# Nanobody variants against a HIT domain-containing protein from Eubacteriales

Target sequence: MMENTCIICAKQANSPDIVWQDELVSISHMVRHPDGTDNYLGYYMLETRRHVKGMYDATEEEMAAVGVMLRRLSRAMKQVLGAAHVYAFFIGEGVDHLHAHVVARYPDTPRAYWGPAVDEWPEAPRGSLKDIRKLDADIRNVLLEQPRDLD

Starting nanobody sequence (both chains are numbered sequentially, without an antibody scheme): QVQLQESGGGSVQPGGSLTLSCAASGYTKNIYYSGWFRQAPGKENEGVAAISSSGDSTTYADSVKGRFTISRDNAKDTVYLRMNSLKPEDTAIYYCASLVHIPGRMILYMYWGQGTQVTVSS

Predicted structure:
Amino acid sequence: MMENTCIICAKQANSPDIVWQDELVSISHMVRHPDGTDNYLGYYMLETRRHVKGMYDATEEEMAAVGVMLRRLSRAMKQVLGAAHVYAFFIGEGVDHLHAHVVARYPDTPRAYWGPAVDEWPEAPRGSLKDIRKLDADIRNVLLEQPRDLD
Amino acid sequence: QVQLQESGGGSVQPGGSLTLSCAASGYTKNIYYSGWFRQAPGKENEGVAAISSSGDSTTYADSVKGRFTISRDNAKDTVYLRMNSLKPEDTAIYYCASLVHIPGRMILYMYWGQGTQVTVSS
Repeated sequence: MMENTCIICAKQANSPDIVWQDELVSISHMVRHPDGTDNYLGYYMLETRRHVKGMYDATEEEMAAVGVMLRRLSRAMKQVLGAAHVYAFFIGEGVDHLHAHVVARYPDTPRAYWGPAVDEWPEAPRGSLKDIRKLDADIRNVLLEQPRDLD
Repeated sequence: QVQLQESGGGSVQPGGSLTLSCAASGYTKNIYYSGWFRQAPGKENEGVAAISSSGDSTTYADSVKGRFTISRDNAKDTVYLRMNSLKPEDTAIYYCASLVHIPGRMILYMYWGQGTQVTVSS
């Protein structure tokens, strides 16, 4: 019986917007303004497949898969987006399904916008839903070409 | 903050149809995903359907595929659940929910409506 008080669980079932999904991890791009052109490019959500409240409740296998995919995703983001750095934020104070905000920091990002404020830099690379889906395809291709180091 | 208001619940005979609405107010431009959940008497909550902010990505529980359709109208900040071919086992309280992104804080919040009753009885 599925545990279903969580939209993160519900949205993962056979969603075509998923950039990467395996038995343990799901990755998709954040879309705030689907009808606009001001979406921050390079803002990915990385989630456990299972409803796990936090890292302390995840299995070692799940956390290993998260770590591997964080490495693989961040490398793809540097290659495809030209990111100078990639953040992974595990905050989780508003939804009790383990997830990370995986966000590119571009070259020239002013210091005032480093860290959690990074997606508020007005001159950051931004785009439409169409731009996001093109980016998603490029990231997916890089992920599919990479061997998994822990296999 | 986001507030969610469901409407459209009621009683129908098996085979009937209903459309539920969920109107959102407040910081609705930050909605990332929305969904419908239900709780039948004596059962645990279950996800019914979810929809992305664009409307391009939808998912359904196996038990409702082909019978239920989730949709959204972003101009009205409203999400819909069209329920066709209703069965007695669809009887439940239906809850609308939204997953909201808080920019600059790296936080997702889940907001819930109060629920609306759907009863399918022969």

All structures and binding outcomes here are computed predictions, untested by experiment.

## Lysine in place of Tyr109

Here lysine in place of Tyr109, in the binder's CDR3, raised predicted binding. The tyrosine had rested against target Gly94, whereas the lysine only grazed Gly94 and Val95. A positive charge may suit a loop that also carries target Glu93, but no salt bridge appeared, so the contacts left the gain unexplained. This variant became the current lead.

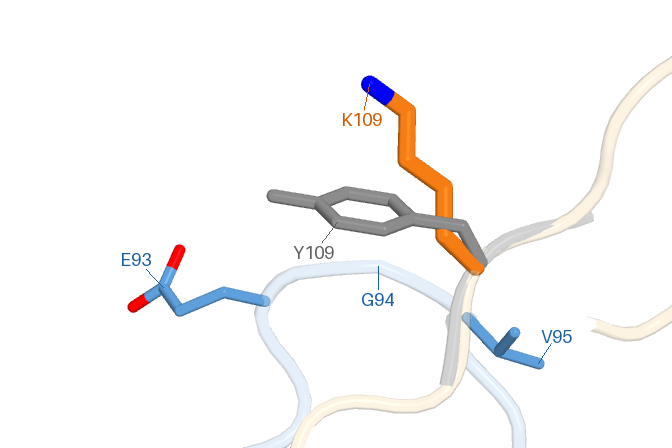
Lysine in place of Tyr109 beside target Glu93, Gly94 and Val95, with the old side chain gray, the new one orange and target residues blue. Here and below, any dashes link polar atoms that lie close in one sampled model; some don't hold up in repeat predictions, and the text doesn't count them.

## Alanine in place of Met106, glutamate in place of Ile107

Once alanine in place of Met106 and glutamate in place of Ile107 were introduced into CDR3, the nanobody became a tighter binder in the prediction. The methionine had reached target Tyr43, Phe89, His101, Val103, Pro116 and Asp119. Alanine retained only Phe89 and His101, including the backbone hydrogen bond to the latter, while glutamate still lay against target Ile91.

Nearby, binder Leu108 gained contact with target His99 and lost its backbone hydrogen bond to target Val95. A smaller residue at 106 may have let the loop settle differently, though neither replacement was tested alone. Both joined the current lead.

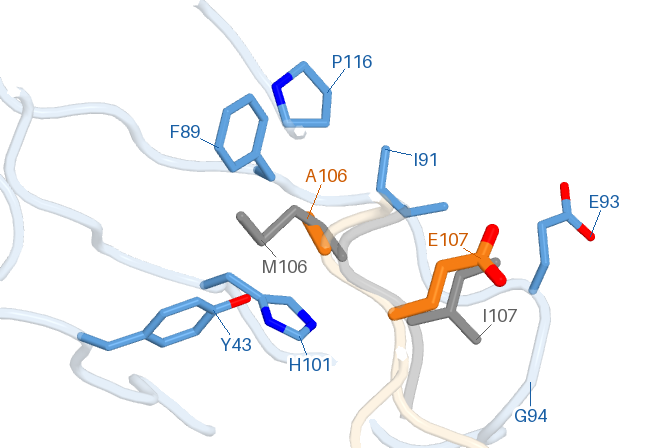
Alanine in place of Met106 and glutamate in place of Ile107, with target Tyr43, Phe89, Ile91, His101 and Pro116.

## Threonine in place of Ile31

With threonine in place of Ile31 in CDR1, the nanobody was predicted to bind much like the current lead. Both side chains merely brushed target Val31 and Arg32, so making this position polar probably cost little. The lead kept isoleucine.

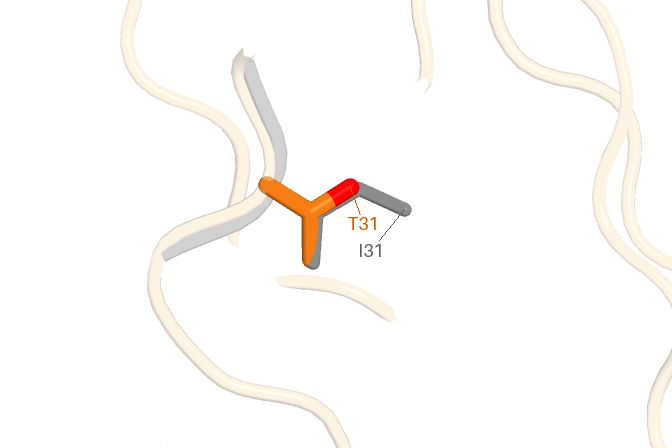
Threonine in place of Ile31, with no target residue near enough to be drawn.

## Aspartate in place of Asn30, leucine in place of Ala106

With aspartate in place of Asn30 in CDR1 and leucine in place of Ala106 in CDR3, the modelled complex was far less favorable. The aspartate turned a hydrogen bond with target Arg32 into a salt bridge, and the leucine added target Tyr43 and Pro116 to alanine's contacts. Both looked like gains, so the contacts did not account for the result. Crowding at 106 was one possibility, and neither replacement was kept.

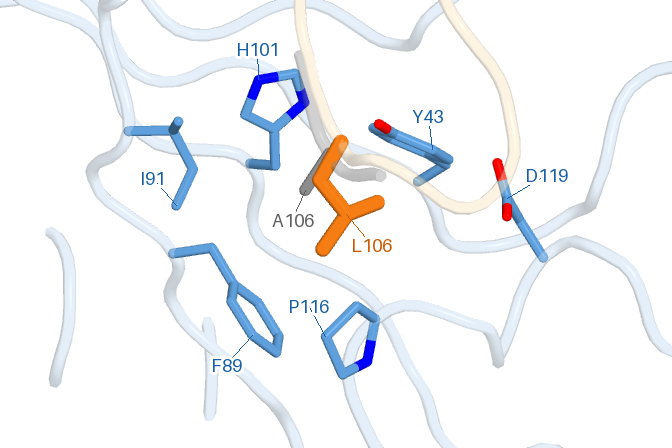
Leucine in place of Ala106 among target Tyr43, Phe89, Ile91, His101, Pro116 and Asp119.

## Phenylalanine in place of Tyr33 and of Leu99

What phenylalanine in place of both Tyr33 (CDR1) and Leu99 (CDR3) did to predicted binding was reduce it sharply. Phe33 preserved the contacts with target Ile7 and Lys11, and Phe99 added target Val95 to its contact with Ile7. However, binder Tyr32 lost its hydrogen bond to target Ser28 and its contact with Met45. The bulkier ring at 99 or the missing hydroxyl at 33 may have displaced it. The current lead stood.

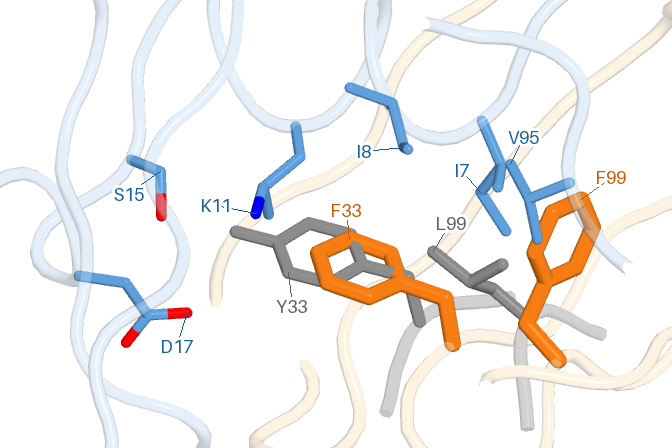
Phenylalanine in place of Tyr33 and Leu99, near target Ile7, Ile8, Lys11 and Val95.

## Glutamate in place of Asn30, valine in place of Gly104

Under the variant with glutamate in place of Asn30 and valine in place of Gly104, interaction with the target was predicted to be disfavored. Glu30 formed a salt bridge with target Arg32. In CDR3, valine touched target Glu120 but gave up glycine's backbone hydrogen bond to Asp119, perhaps because a branched residue restricts the backbone.

Binder Glu107 picked up contacts with target Glu93 and Gly94, and binder Ser57 with target Pro16, but these evidently did not compensate. The variant was set aside.

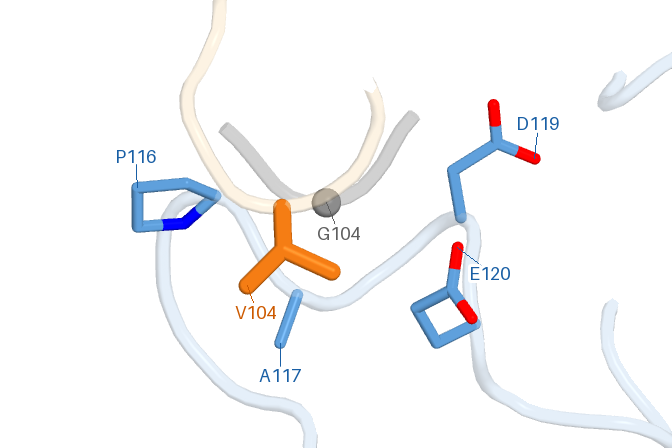
Valine in place of Gly104 beside target Pro116, Ala117, Asp119 and Glu120.

## Asparagine in place of Thr58, glutamine in place of Leu108

Here asparagine in place of Thr58 and glutamine in place of Leu108 lowered predicted binding. Position 58, in CDR2, made no lasting target contact with either side chain. Leu108 had nestled against target Met45, His99 and His101, and the polar glutamine held only His101. The binder's own His101 also switched its hydrogen bond from target Tyr43 to Asp119. Lost hydrophobic packing at 108 seemed the likelier cause, and the lead was unchanged.

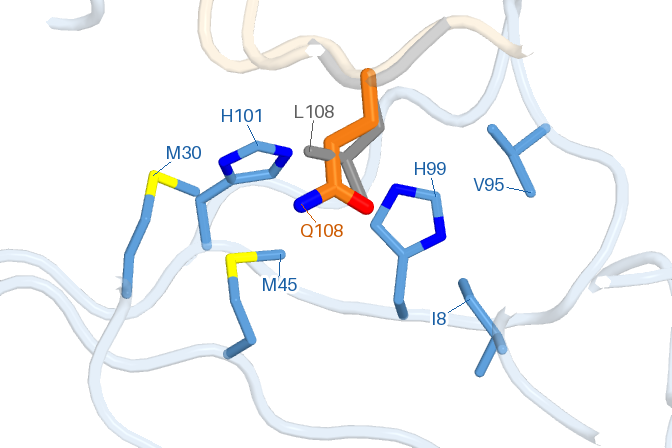
Glutamine in place of Leu108, with target Met30, Met45, Val95, His99 and His101.

## Leucine in place of His101

Once leucine was introduced in place of the binder's His101, in CDR3, predicted binding was neither tighter nor weaker. Leucine covered the same target residues, Met30, Arg32 and Tyr43, without the hydrogen bond to Tyr43. This suggested that filling the space mattered more than that bond. Histidine stayed in the lead.

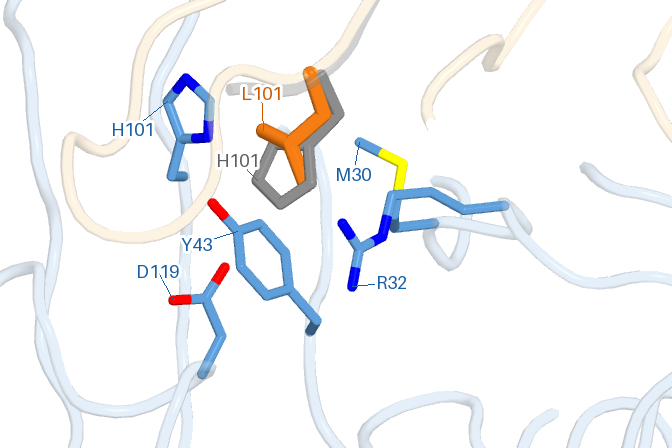
Leucine in place of binder His101, with target Met30, Arg32 and Tyr43.

## Aspartate in place of Ala97, tyrosine in place of Leu108

With aspartate in place of Ala97 and tyrosine in place of Leu108, both in CDR3, the nanobody ended up a far weaker binder in the prediction. No reliable pose emerged, so the new contacts could not be read. Ala97 had sat at the edge of target Ile7, where a charge could be costly to bury. Tyrosine may also have fitted poorly in leucine's site by target Met45, His99 and His101. Both were dropped.

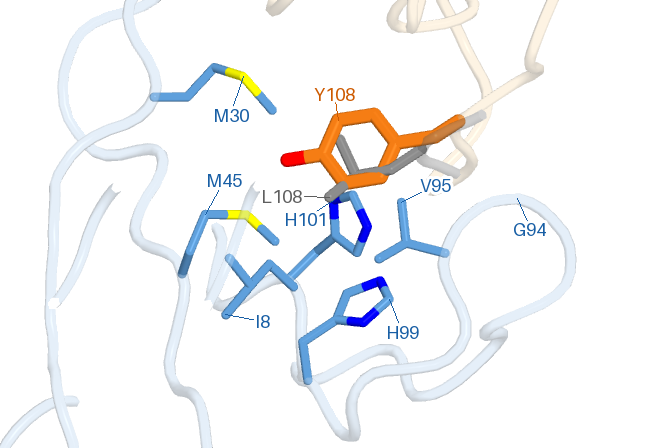
Tyrosine in place of Leu108, with target Met30, Met45, Val95, His99 and His101.

## Tryptophan in place of Tyr32

With tryptophan in place of Tyr32 in CDR1, the modelled complex was about as favorable as before. Tyrosine had hydrogen-bonded to target Lys11 and Ser28 while leaning on Met30 and Met45. Tryptophan lost those bonds but spread across Lys11, His29, Met30, Val31 and Met45, and binder Leu99 also reached target Lys11. Broader packing apparently offset the polar losses. The lead retained tyrosine.

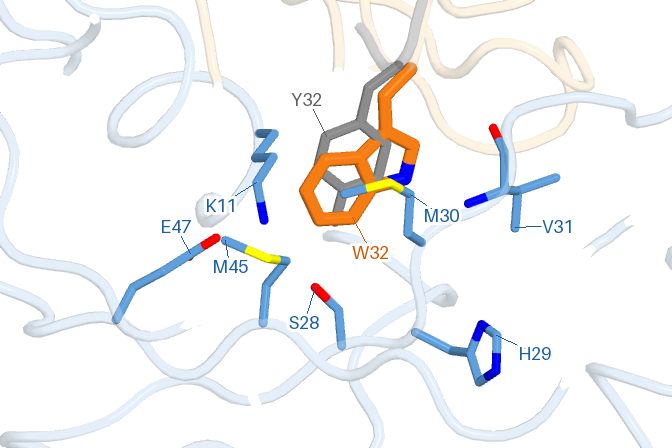
Tryptophan in place of Tyr32, with target Lys11, Ser28, His29, Met30, Val31 and Met45.

## Asparagine in place of Lys29

What asparagine in place of Lys29 did to predicted binding was essentially nothing. This CDR1 residue still touched target His33, although its backbone hydrogen bond to that residue disappeared. Neither the bond nor the positive charge seemed important, and the replacement was not carried forward.

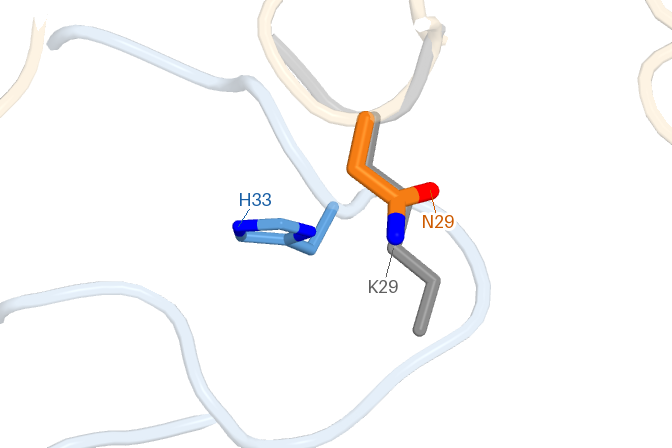
Asparagine in place of Lys29 next to target His33.

## Asparagine in place of Gly35, glycine in place of Ser98

Under the variant with asparagine in place of Gly35 (CDR1) and glycine in place of Ser98 (CDR3), the predicted interaction was strongly disfavored. Asn35 pressed against target Ile7, which glycine had only skimmed, while position 98 remained marginal. Binder Asn45 gained a backbone hydrogen bond to target Asn4, and binder Glu107 lost target Ile91. An amide against a hydrophobic side chain, or a looser CDR3 base, could have been responsible. The current lead remained.

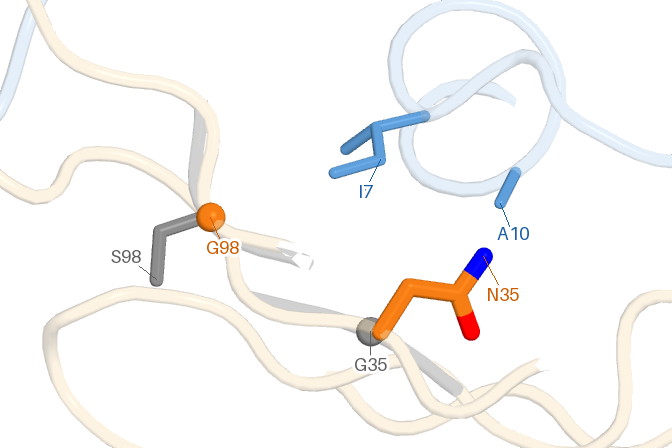
Asparagine in place of Gly35 and glycine in place of Ser98, near target Ile7 and Ala10.

## Glutamate in place of Tyr32, phenylalanine in place of Leu108

Here glutamate in place of Tyr32 and phenylalanine in place of Leu108 lowered predicted binding. Glu32 kept only target Met30, surrendering Met45 and the hydrogen bonds to Lys11 and Ser28. Phe108 added target Met30 and Val95 to leucine's contacts, and binder Asn30 gained contacts with target Arg32 and His33. Since tryptophan had been tolerated at 32, losing the aromatic ring was a plausible cause, although Phe108 could not be cleared. Neither was adopted.

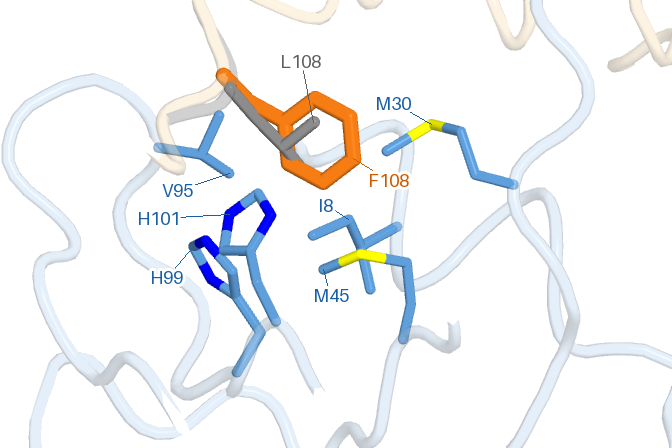
Phenylalanine in place of Leu108, with target Met30, Met45, Val95, His99 and His101.

## Arginine in place of Ser52, leucine in place of Ala106

Once arginine in place of Ser52 and leucine in place of Ala106 were introduced, the nanobody became a much weaker binder in the prediction. In CDR2, serine had hardly reached target Asp17, whereas arginine formed a salt bridge with it and touched target Val31. Neighboring binder Ser53 lost target Pro34, and binder Tyr32 and His101 made extra contacts.

Leu106 met the same target residues as the original methionine. Both variants containing it had now fared much worse, which hinted at a poor fit, though it was never tested alone. The lead kept Ser52 and Ala106.

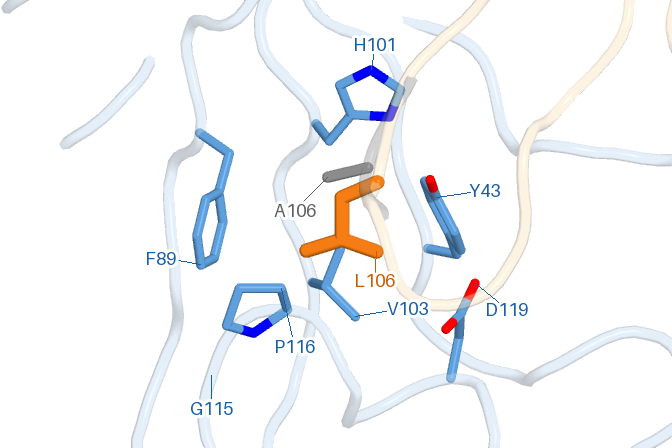
Leucine in place of Ala106, with target Tyr43, Phe89, His101, Val103, Pro116 and Asp119.

## Threonine in place of Glu107, arginine in place of Lys109

With threonine in place of Glu107 and arginine in place of Lys109, predicted binding ended up on a par with the current lead. Thr107 made only glancing contact with target Ile91 and His101, where glutamate had rested on Ile91. Arginine, like lysine, stayed at the fringe of target Gly94 and Val95. The acid at 107 therefore seemed dispensable, but the lead was left as it was.

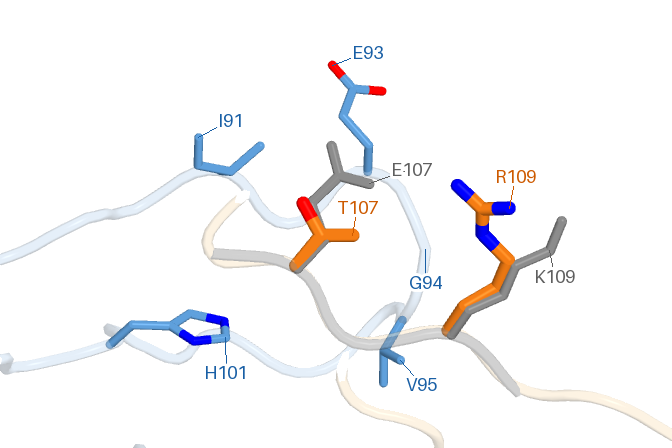
Threonine in place of Glu107 and arginine in place of Lys109, with target Ile91, Glu93, Gly94, Val95 and His101.

## Glycine in place of Ser57, glutamine in place of Met110

With glycine in place of Ser57 (CDR2) and glutamine in place of Met110 (CDR3), the modelled complex became more favorable. Glycine gave up a hydrogen bond to target Ser15. Glutamine kept methionine's contact with target Ile7 and added hydrogen bonds to the backbone of Thr5 and Ile7. Binder Ala50 also settled against target Lys11, and binder Ala97 against target Ile7.

An amide can satisfy exposed backbone groups near the start of a helix, which may explain the gain, although the replacements were not separated. Both entered the current lead.

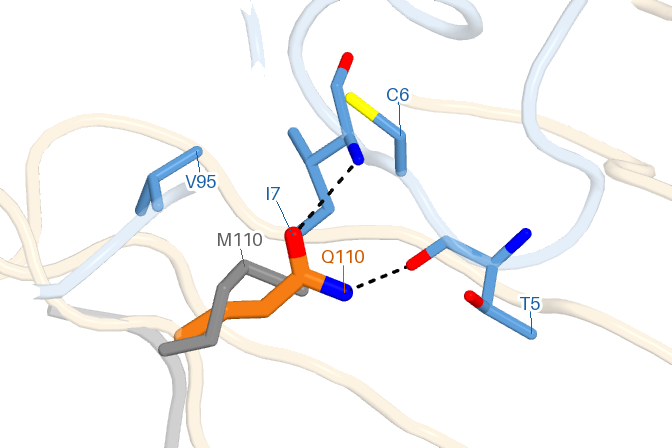
Glutamine in place of Met110, with target Thr5, Cys6, Ile7 and Val95.

## The resulting design

The best design overall carried Gly57, Ala106, Glu107, Lys109 and Gln110. It was predicted to bind far better than the starting nanobody, with a confidently modelled interface.

Final sequence: QVQLQESGGGSVQPGGSLTLSCAASGYTKNIYYSGWFRQAPGKENEGVAAISSSGDGTTYADSVKGRFTISRDNAKDTVYLRMNSLKPEDTAIYYCASLVHIPGRAELKQYWGQGTQVTVSS

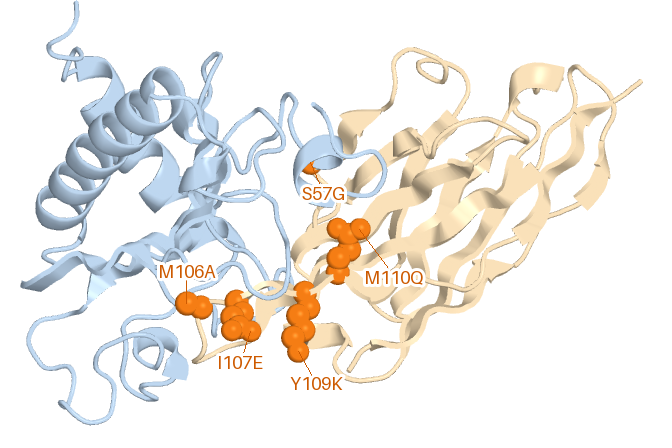
The whole final complex, with the target pale blue, the binder pale orange and the side chains that differ from the start as orange spheres.

## What the predictions favored for this target

Target Ile7 and its neighbors were cradled by binder Tyr33, Phe37, Ala97 and Leu99. Here the predictions favored nonpolar packing, small residues at 35 and 97, and glutamine at 110 to reach the target backbone. Binder Asn45 and Trp112 covered target Thr5, while Ser53 and Thr59 bonded to the backbone of target Val31 and Ala10, though none of these was varied.

Around target Met30, Tyr43 and Met45, the predictions favored an aromatic residue at binder position 32, histidine or leucine at 101, and leucine at 108. They also favored Gly104, bonded to target Asp119, and a small residue at 106 against target Phe89 and His101. Binder positions 29, 31 and 107 appeared tolerant, and lysine at 109 outperformed tyrosine.

The changes to avoid, all inferred from paired replacements, were leucine at 106, valine at 104, glutamate at 32, polar or aromatic substitutes at 108, and extra bulk or charge beside target Ile7. New salt bridges to target Arg32 or Asp17 appeared only in variants predicted to bind worse, and added contacts alone were a poor guide to improvement.